Side-chain preferences of a nanobody directed at ArsD

The starting design is a 121-residue nanobody that sits against a strand and a neighbouring helix of ArsD, a bacterial arsenite metallochaperone, using its three CDR loops and part of its framework. No binding was measured, and all structures and outcomes described here are computational predictions. Numbering is sequential along each chain and follows no antibody scheme.

Target: MSKVSLYEPAMCCDTGVCGPGVDTELLRVSSIIQTLEKTDGVEVERFNLTGNPGAFVENAKIGELLQSKGADILPVVLLDGEIVKMAGYPSNEEFSVYTGINFSEGKKEQQANNCCSPSSGCC

Starting binder: EVQLVESGGGLVQPGGSLRLSCAASGSIFYVNAEAWYRQAPGKGRELVAGITVGGRINYADSVKGRFTISRDNAKNTLYLQMNSLRPEDTAVYYCAFLLYDEEEGIFDVYWGQGTLVTVSS

Computed backbone of the complex, before any changes:
Amino acid sequence: MSKVSLYEPAMCCDTGVCGPGVDTELLRVSSIIQTLEKTDGVEVERFNLTGNPGAFVENAKIGELLQSKGADILPVVLLDGEIVKMAGYPSNEEFSVYTGINFSEGKKEQQANNCCSPSSGCC
Amino acid sequence: EVQLVESGGGLVQPGGSLRLSCAASGSIFYVNAEAWYRQAPGKGRELVAGITVGGRINYADSVKGRFTISRDNAKNTLYLQMNSLRPEDTAVYYCAFLLYDEEEGIFDVYWGQGTLVTVSS
Repeated sequence: MSKVSLYEPAMCCDTGVCGPGVDTELLRVSSIIQTLEKTDGVEVERFNLTGNPGAFVENAKIGELLQSKGADILPVVLLDGEIVKMAGYPSNEEFSVYTGINFSEGKKEQQANNCCSPSSGCC
Repeated sequence: EVQLVESGGGLVQPGGSLRLSCAASGSIFYVNAEAWYRQAPGKGRELVAGITVGGRINYADSVKGRFTISRDNAKNTLYLQMNSLRPEDTAVYYCAFLLYDEEEGIFDVYWGQGTLVTVSS
């Protein structure tokens, strides 16, 4: 079983998609995470500093990186507990090799709005 | 600088076999993954097979049971044994090394130039 852990910087909401503007990279990553959540043999978790600050303290590697290098090293991705990405999100190719799932570069022109709820205070 | 040189591509009949090689040279630090990708005309680049940190091997579903990835550490060479080839395997095959050095904060992907595989009568 592959375990992918994503540690993200502070965000308006858990998905990182907020307001009228759409960050296409964060949409890409959220779509990949949703696919991985449905995939047998892959465990995925996602933490950000706003919603999950305790997770950053509980993981010694992440805590040490933040203490020594600051928050600019986020996002950080772990594969089976090993750091495989810092200061950026993995590409589709990187996610594919880490999980065995091909993530197509094909674009859909229309997509559902993935916006944080008004009650969260996001955006 | 890491340089990757692929070889072993060519024309083969359906049902045939090819073995691709990817020789790596240069300063190779910690490796997140070593992988083969392919790109058919008019399509996006897709994973074929990879070896990730810790030694886990992943295959795309379309090649499982037909292709085998392996590494010769003494030669610093990544291989892809392709058996039972089909016309849909026709593509340019790329090797890639995904490297990191967490002390320097460097995360790089190095691509070869690609080797063409054509499966056709």

Along the target's strand, binder Phe107 covers Ile83 through Met86, while binder Asn32 hydrogen-bonds to the Val84 backbone. On the target's helix, Val97 meets binder Ala33, Ala35, Leu47 and Thr52, and Glu94 and Tyr98 meet binder Leu98. Binder Arg56 reaches the target's N-terminus and Asp80. Each variant is built on, and compared with, the best design so far, called the incumbent. All edits are to the binder.

The variant with p.Arg56Gln and p.Leu98Phe is predicted to bind far more weakly. In CDR2, neutral Gln56 keeps a hydrogen bond to target Ser2 but gives up the bond to the Met1 backbone and the salt bridge with Asp80. In CDR3, Phe98 touches target Val97 instead of Tyr98. Either edit could be responsible.

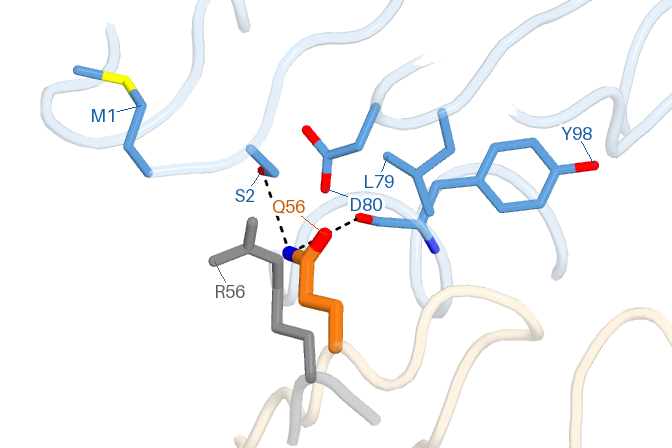
The p.Arg56Gln site near target Met1, Ser2 and Asp80, with the old side chain gray, the new one orange and target residues blue. The close-ups each come from a single predicted structure, whose polar contacts are dashed; only those that persist from model to model count as bonds in the text.

Combining p.Ala33Arg with p.Ile106Leu gives a predicted gain, and this variant becomes the incumbent. Ala33 in CDR1 merely rested on target Val97. In a shifted pose, the long, charged Arg33 lies against the target's Leu79, forms a salt bridge with Asp80 and hydrogen-bonds to Ser2 and the Tyr98 backbone. In CDR3, Leu106 meets the hydrophobic target residues Ile83 and Met86, whereas Ile106 had no stable partner. Framework Tyr37 also gains contact with target Ser96 and Val97. Both edits plausibly contribute.

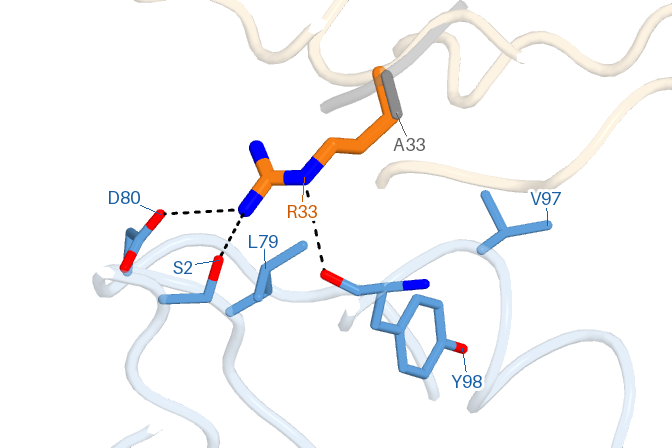
The p.Ala33Arg site near target Ser2, Leu79, Asp80 and Tyr98, with the old binder superposed on the new pose.

The calculation strongly disfavors p.Arg56Pro with p.Leu98Phe, and no reliable pose emerges. In the incumbent, Arg56 bonds to target Ser2 and Leu98 nestles against target Val84 and Tyr98. Proline cannot supply that bond, and phenylalanine may be too bulky for the leucine's place.

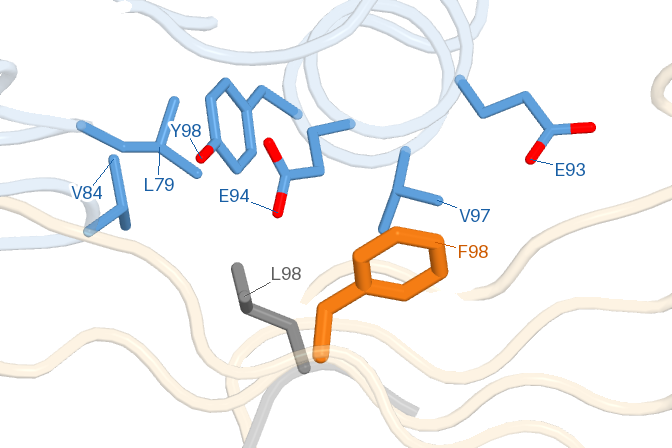
The p.Leu98Phe site near target Val84 and Tyr98, superposed on the incumbent's pose.

With p.Arg56Lys, p.Asn58Arg and p.Glu104Val, predicted affinity decreases. Lys56 preserves the charge but loses the bond to target Ser2. Arg58 bonds to the backbone of target Thr99 and Gly100, where Asn58 only grazed Gly100, and CDR3 position 104 still just brushes target Met86. The new CDR2 bonds apparently do not offset the other changes.

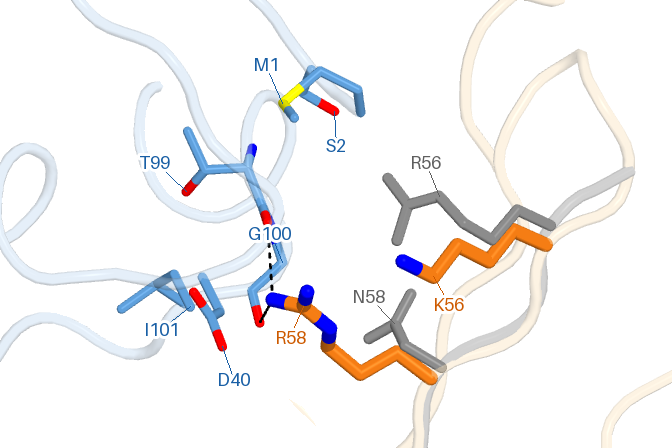
The p.Asn58Arg and p.Arg56Lys sites with target Ser2, Thr99 and Gly100.

The CDR3 pair p.Leu99Ile and p.Val109Leu leaves predicted affinity essentially unchanged, so the incumbent stands. Neither residue at position 99 engages the target steadily. The longer Leu109 keeps target Val97 and adds Glu94, but binder Leu98 loses target Val84, which may even things out.

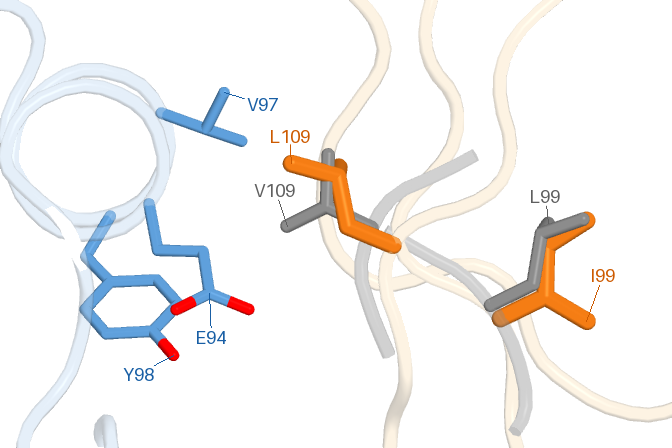
The p.Val109Leu and p.Leu99Ile sites with target Glu94, Val97 and Tyr98.

A large predicted loss follows p.Leu98Asp with p.Glu104Leu, and the complex cannot be modelled with confidence. Glu104 was only at the margin of target Met86, whereas Leu98 lay against target Val84 and Tyr98. Placing a carboxylate on that hydrophobic surface seems the likelier cause.

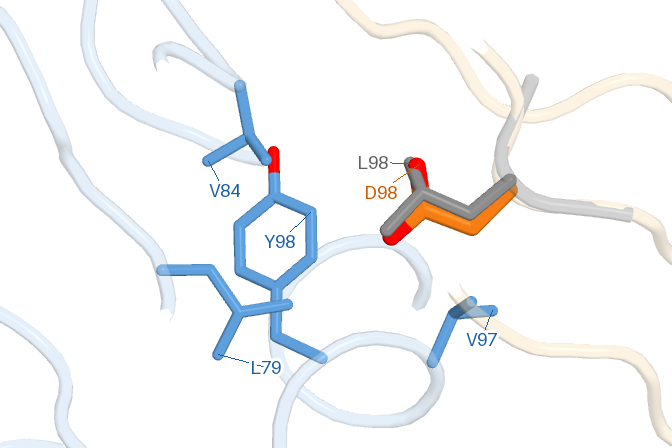
The p.Leu98Asp site near target Val84 and Tyr98, superposed on the incumbent's pose.

The variant carrying p.Arg56Tyr, p.Leu98Glu and p.Phe107Tyr ranks far worse and has no dependable pose. It again puts an acid at binder position 98, but it also removes the arginine bonded to target Ser2 and alters the ring resting on target Glu82. These effects cannot be separated.

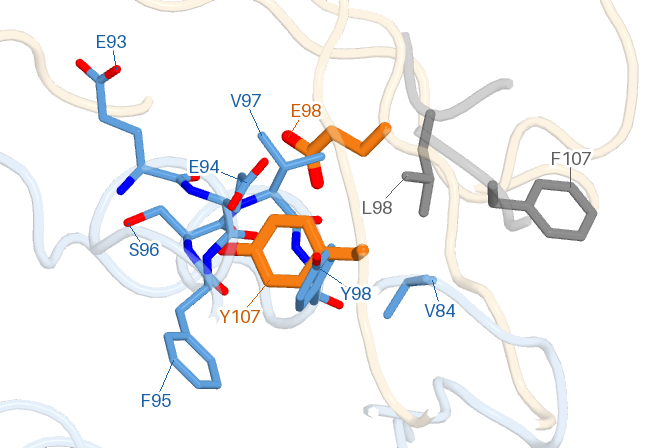
The p.Phe107Tyr and p.Leu98Glu sites with target Val84, Val97 and Tyr98, superposed on the incumbent's pose.

Together, p.Asn58Arg and p.Phe107Trp rank about level with the incumbent and are not retained. Trp107 preserves phenylalanine's contact with target Glu82 and its backbone pairing with Ile83, adding a hydrogen bond to Glu82 and contact with Val84. Arg58 bonds to the target's Thr99 backbone. A larger ring evidently fits, although the extra contacts bring no net predicted benefit.

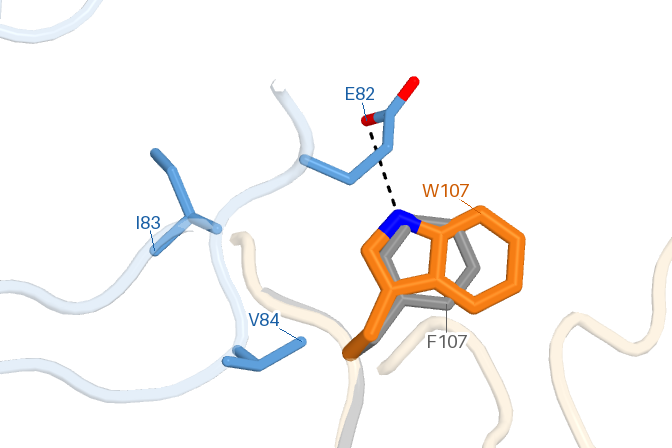
The p.Phe107Trp site with target Glu82, Ile83 and Val84.

Pairing p.Arg33Leu with p.Phe107Trp sharply decreases predicted affinity and leaves the pose uncertain. Since Trp107 was accommodated in the preceding variant, suspicion falls on Leu33, which cannot reproduce arginine's salt bridge to target Asp80 or its bonds to target Ser2 and Tyr98.

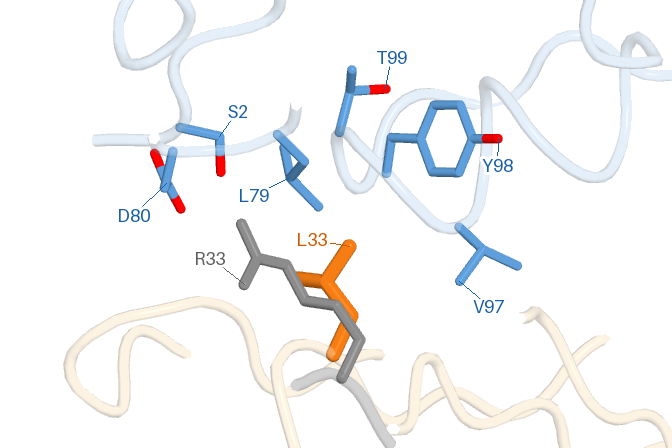
The p.Arg33Leu site with target Ser2, Leu79, Asp80 and Tyr98.

The combination of p.Arg56Glu, p.Leu106Ile and p.Phe107Ile is heavily disfavored by the calculation, with no trustworthy placement. It reverses a charge near the target's N-terminus and puts β-branched residues where leucine and phenylalanine lay along target Glu82, Ile83 and Met86. Any of these changes could matter.

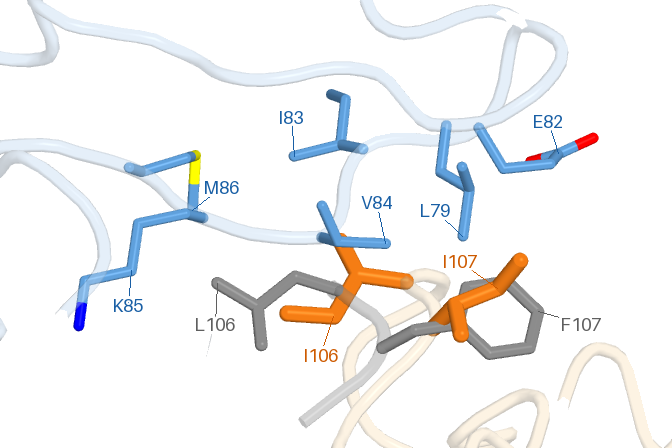
The p.Phe107Ile and p.Leu106Ile sites along target Glu82 to Met86.

Introducing p.Glu102Tyr and p.Glu104Leu produces no clear predicted change, and the incumbent remains. Before and after, binder position 102 lacks a stable partner and position 104 only skims target Met86, so this part of CDR3 appears permissive. That strengthens the case against Asp98 in the earlier variant containing Leu104.

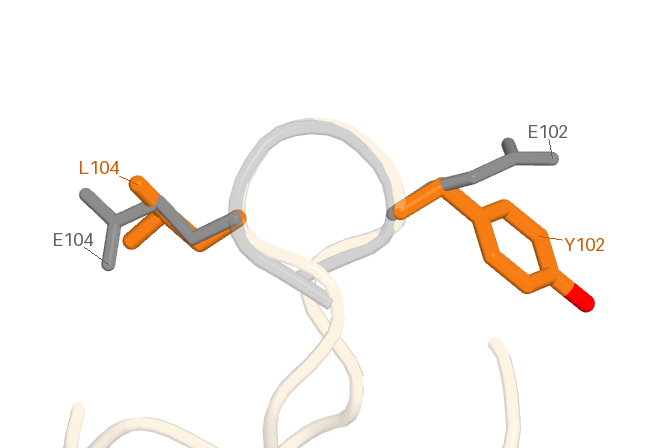
The p.Glu104Leu and p.Glu102Tyr sites, with no target residue close enough to be drawn.

The variant with p.Arg33Leu and p.Val109Asn is predicted to bind much more weakly. The pose shifts, and Leu33 rests on target Val97 and Tyr98 without arginine's polar bonds. Asn109 leaves target Val97 and scarcely reaches Lys85 and Glu94, while binder Tyr37 loses its bond to the Val97 backbone. Hydrophobic contact at position 33 seems a poor substitute for the salt bridge, though Asn109 may share the cost.

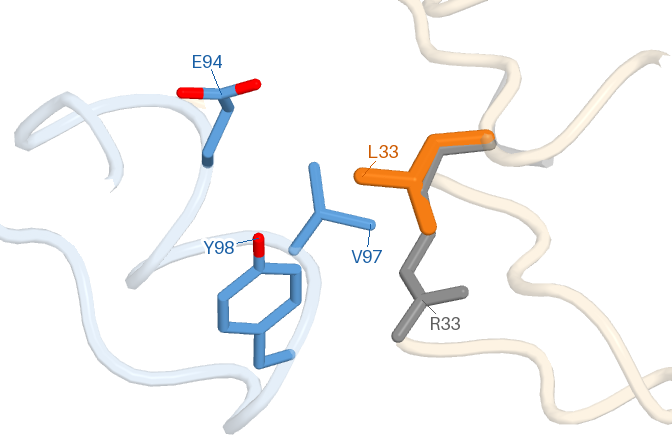
The p.Arg33Leu site near target Val97 and Tyr98, with the old binder superposed on the new pose.

Applying p.Leu98Arg, p.Gly105Pro and p.Val109Ile brings a steep predicted loss and no credible pose. Arginine brings bulk and charge to the site facing target Val84 and Tyr98, proline may restrict CDR3 where glycine grazed target Ile83, and isoleucine enlarges the residue on target Val97. The first fits the pattern at position 98, but is not isolated.

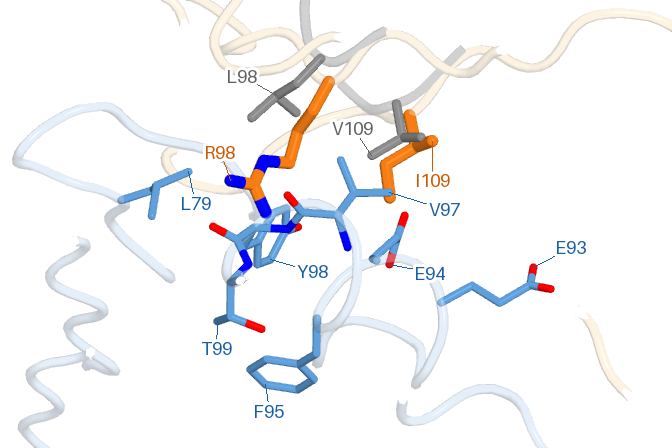
The p.Leu98Arg and p.Val109Ile sites near target Val97 and Tyr98, superposed on the incumbent's pose.

Predicted affinity also falls greatly with p.Arg33Asn and p.Leu106Glu, and the binder finds no settled position. Asparagine is polar but lacks the reach and charge that arginine offers target Asp80. Glutamate, meanwhile, is chemically ill matched to target Ile83 and Met86, so both edits may do harm.

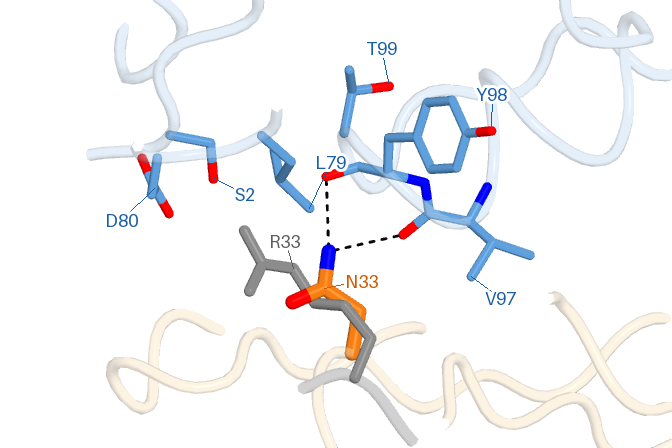
The p.Arg33Asn site with target Ser2, Leu79, Asp80 and Tyr98.

The set p.Val53Arg, p.Leu99Ile and p.Phe107Tyr is favored by the calculation and becomes the incumbent. Position 53 in CDR2 and position 99 make no lasting target contact before or after, and Tyr107 repeats phenylalanine's contact with target Glu82 and backbone bond to Ile83. The contacts do not explain this predicted gain.

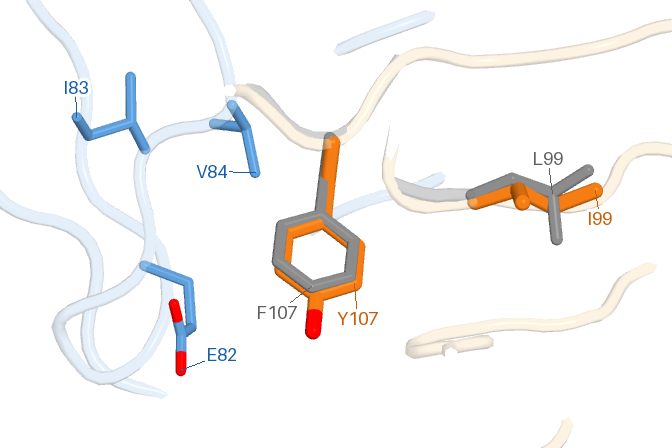
The p.Phe107Tyr and p.Leu99Ile sites with target Glu82, Ile83 and Val84.

With p.Arg33Tyr and p.Glu104Gln, the design ranks far worse. It adopts a different pose, in which Tyr33 lies on the target's Pro53, Gly54 and Val57, and Gln104 loses the faint contact with target Met86. Since position 104 has tolerated change, losing arginine's link to target Asp80 is the more probable cause.

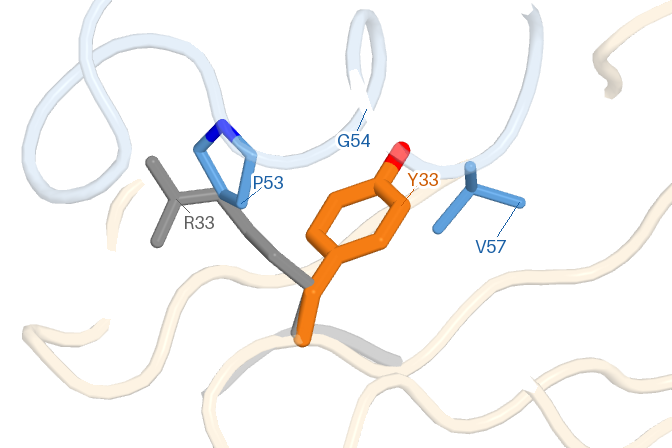
The p.Arg33Tyr site with target Pro53, Gly54 and Val57, with the old binder superposed on the new pose.

The edits p.Asn58Lys, p.Leu98Trp and p.Leu106Phe give a large predicted loss, without a reliable structure. They replace an asparagine now bonded to the target's Gly100 backbone and exchange both leucines for aromatic rings. Crowding against target Val84 and Tyr98, or Ile83 and Met86, is plausible, so hydrophobicity alone may not suffice.

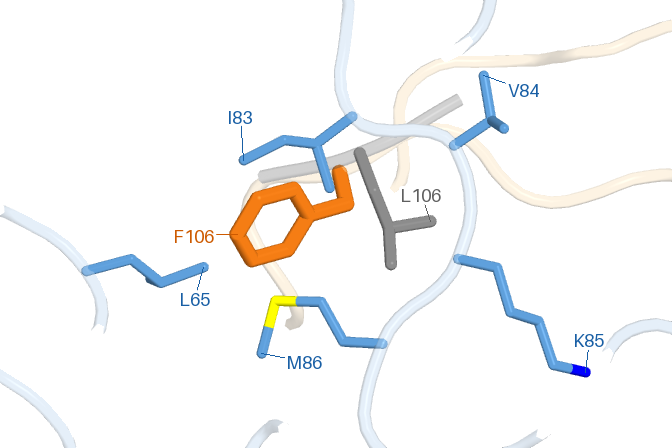
The p.Leu106Phe site with target Ile83, Lys85 and Met86.

The variant with p.Glu104Leu and p.Leu106Met is predicted to bind more tightly and becomes the incumbent. Leu104 only brushes target Met86, as glutamate did. The flexible, unbranched Met106 keeps target Ile83 and Met86 and extends to Lys85. Elsewhere, binder Arg33 gains target Val97 and binder Tyr107 gains target Val84, while binder Asn58 no longer lies against target Gly100. Methionine is the likelier contributor, although it is not tested alone.

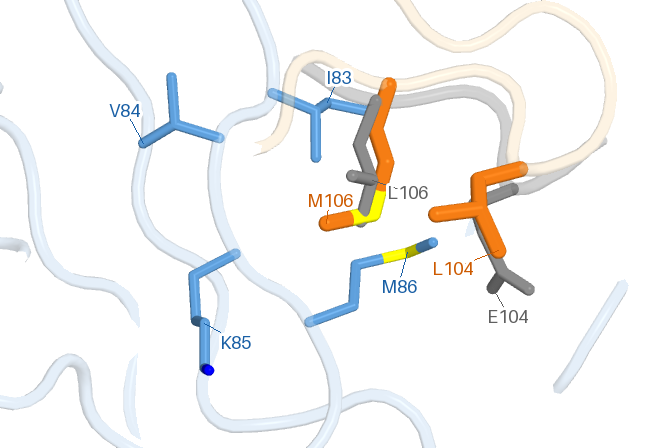
The p.Leu106Met and p.Glu104Leu sites along target Ile83 to Met86.

This incumbent is the best design overall, ranking far better than the start with a confidently predicted interface. It carries p.Ala33Arg, p.Val53Arg, p.Leu99Ile, p.Glu104Leu, p.Phe107Tyr and, by way of leucine, p.Ile106Met.

Final binder: EVQLVESGGGLVQPGGSLRLSCAASGSIFYVNREAWYRQAPGKGRELVAGITRGGRINYADSVKGRFTISRDNAKNTLYLQMNSLRPEDTAVYYCAFLIYDEELGMYDVYWGQGTLVTVSS

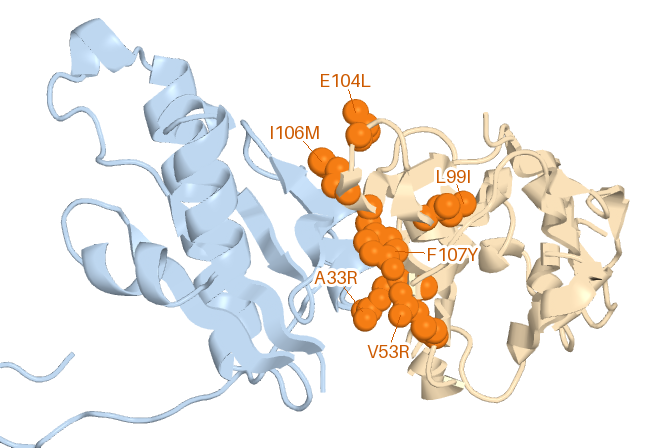
The whole final complex, with the target pale blue, the binder pale orange and side chains that differ from the start as orange spheres.

Against ArsD, the predictions favor arginine at binder position 33, long enough to lie across the target's Leu79, Val97 and Tyr98 while pairing with Asp80. They favor leucine at position 98, against target Val84 and Tyr98. Along the target's strand, they favor a flexible hydrophobic residue such as methionine at position 106, covering Ile83, Lys85 and Met86, and an aromatic residue at position 107, whose backbone bonds to Ile83. The helix is met by binder Tyr37, Val109 and Trp111 around target Val97 and by a salt bridge from binder Arg45 to target Glu93, while binder Leu47 and Asn58 meet the loop at target Gly100. Binder positions 99, 102 and 104 appear more forgiving.

The predictions argue against replacing Arg33, putting charged or aromatic residues at position 98, and placing an acid or a ring at position 106. Every variant replacing Arg56 also ranks worse. Because these edits always come with others, each preference is an inference from the overall pattern.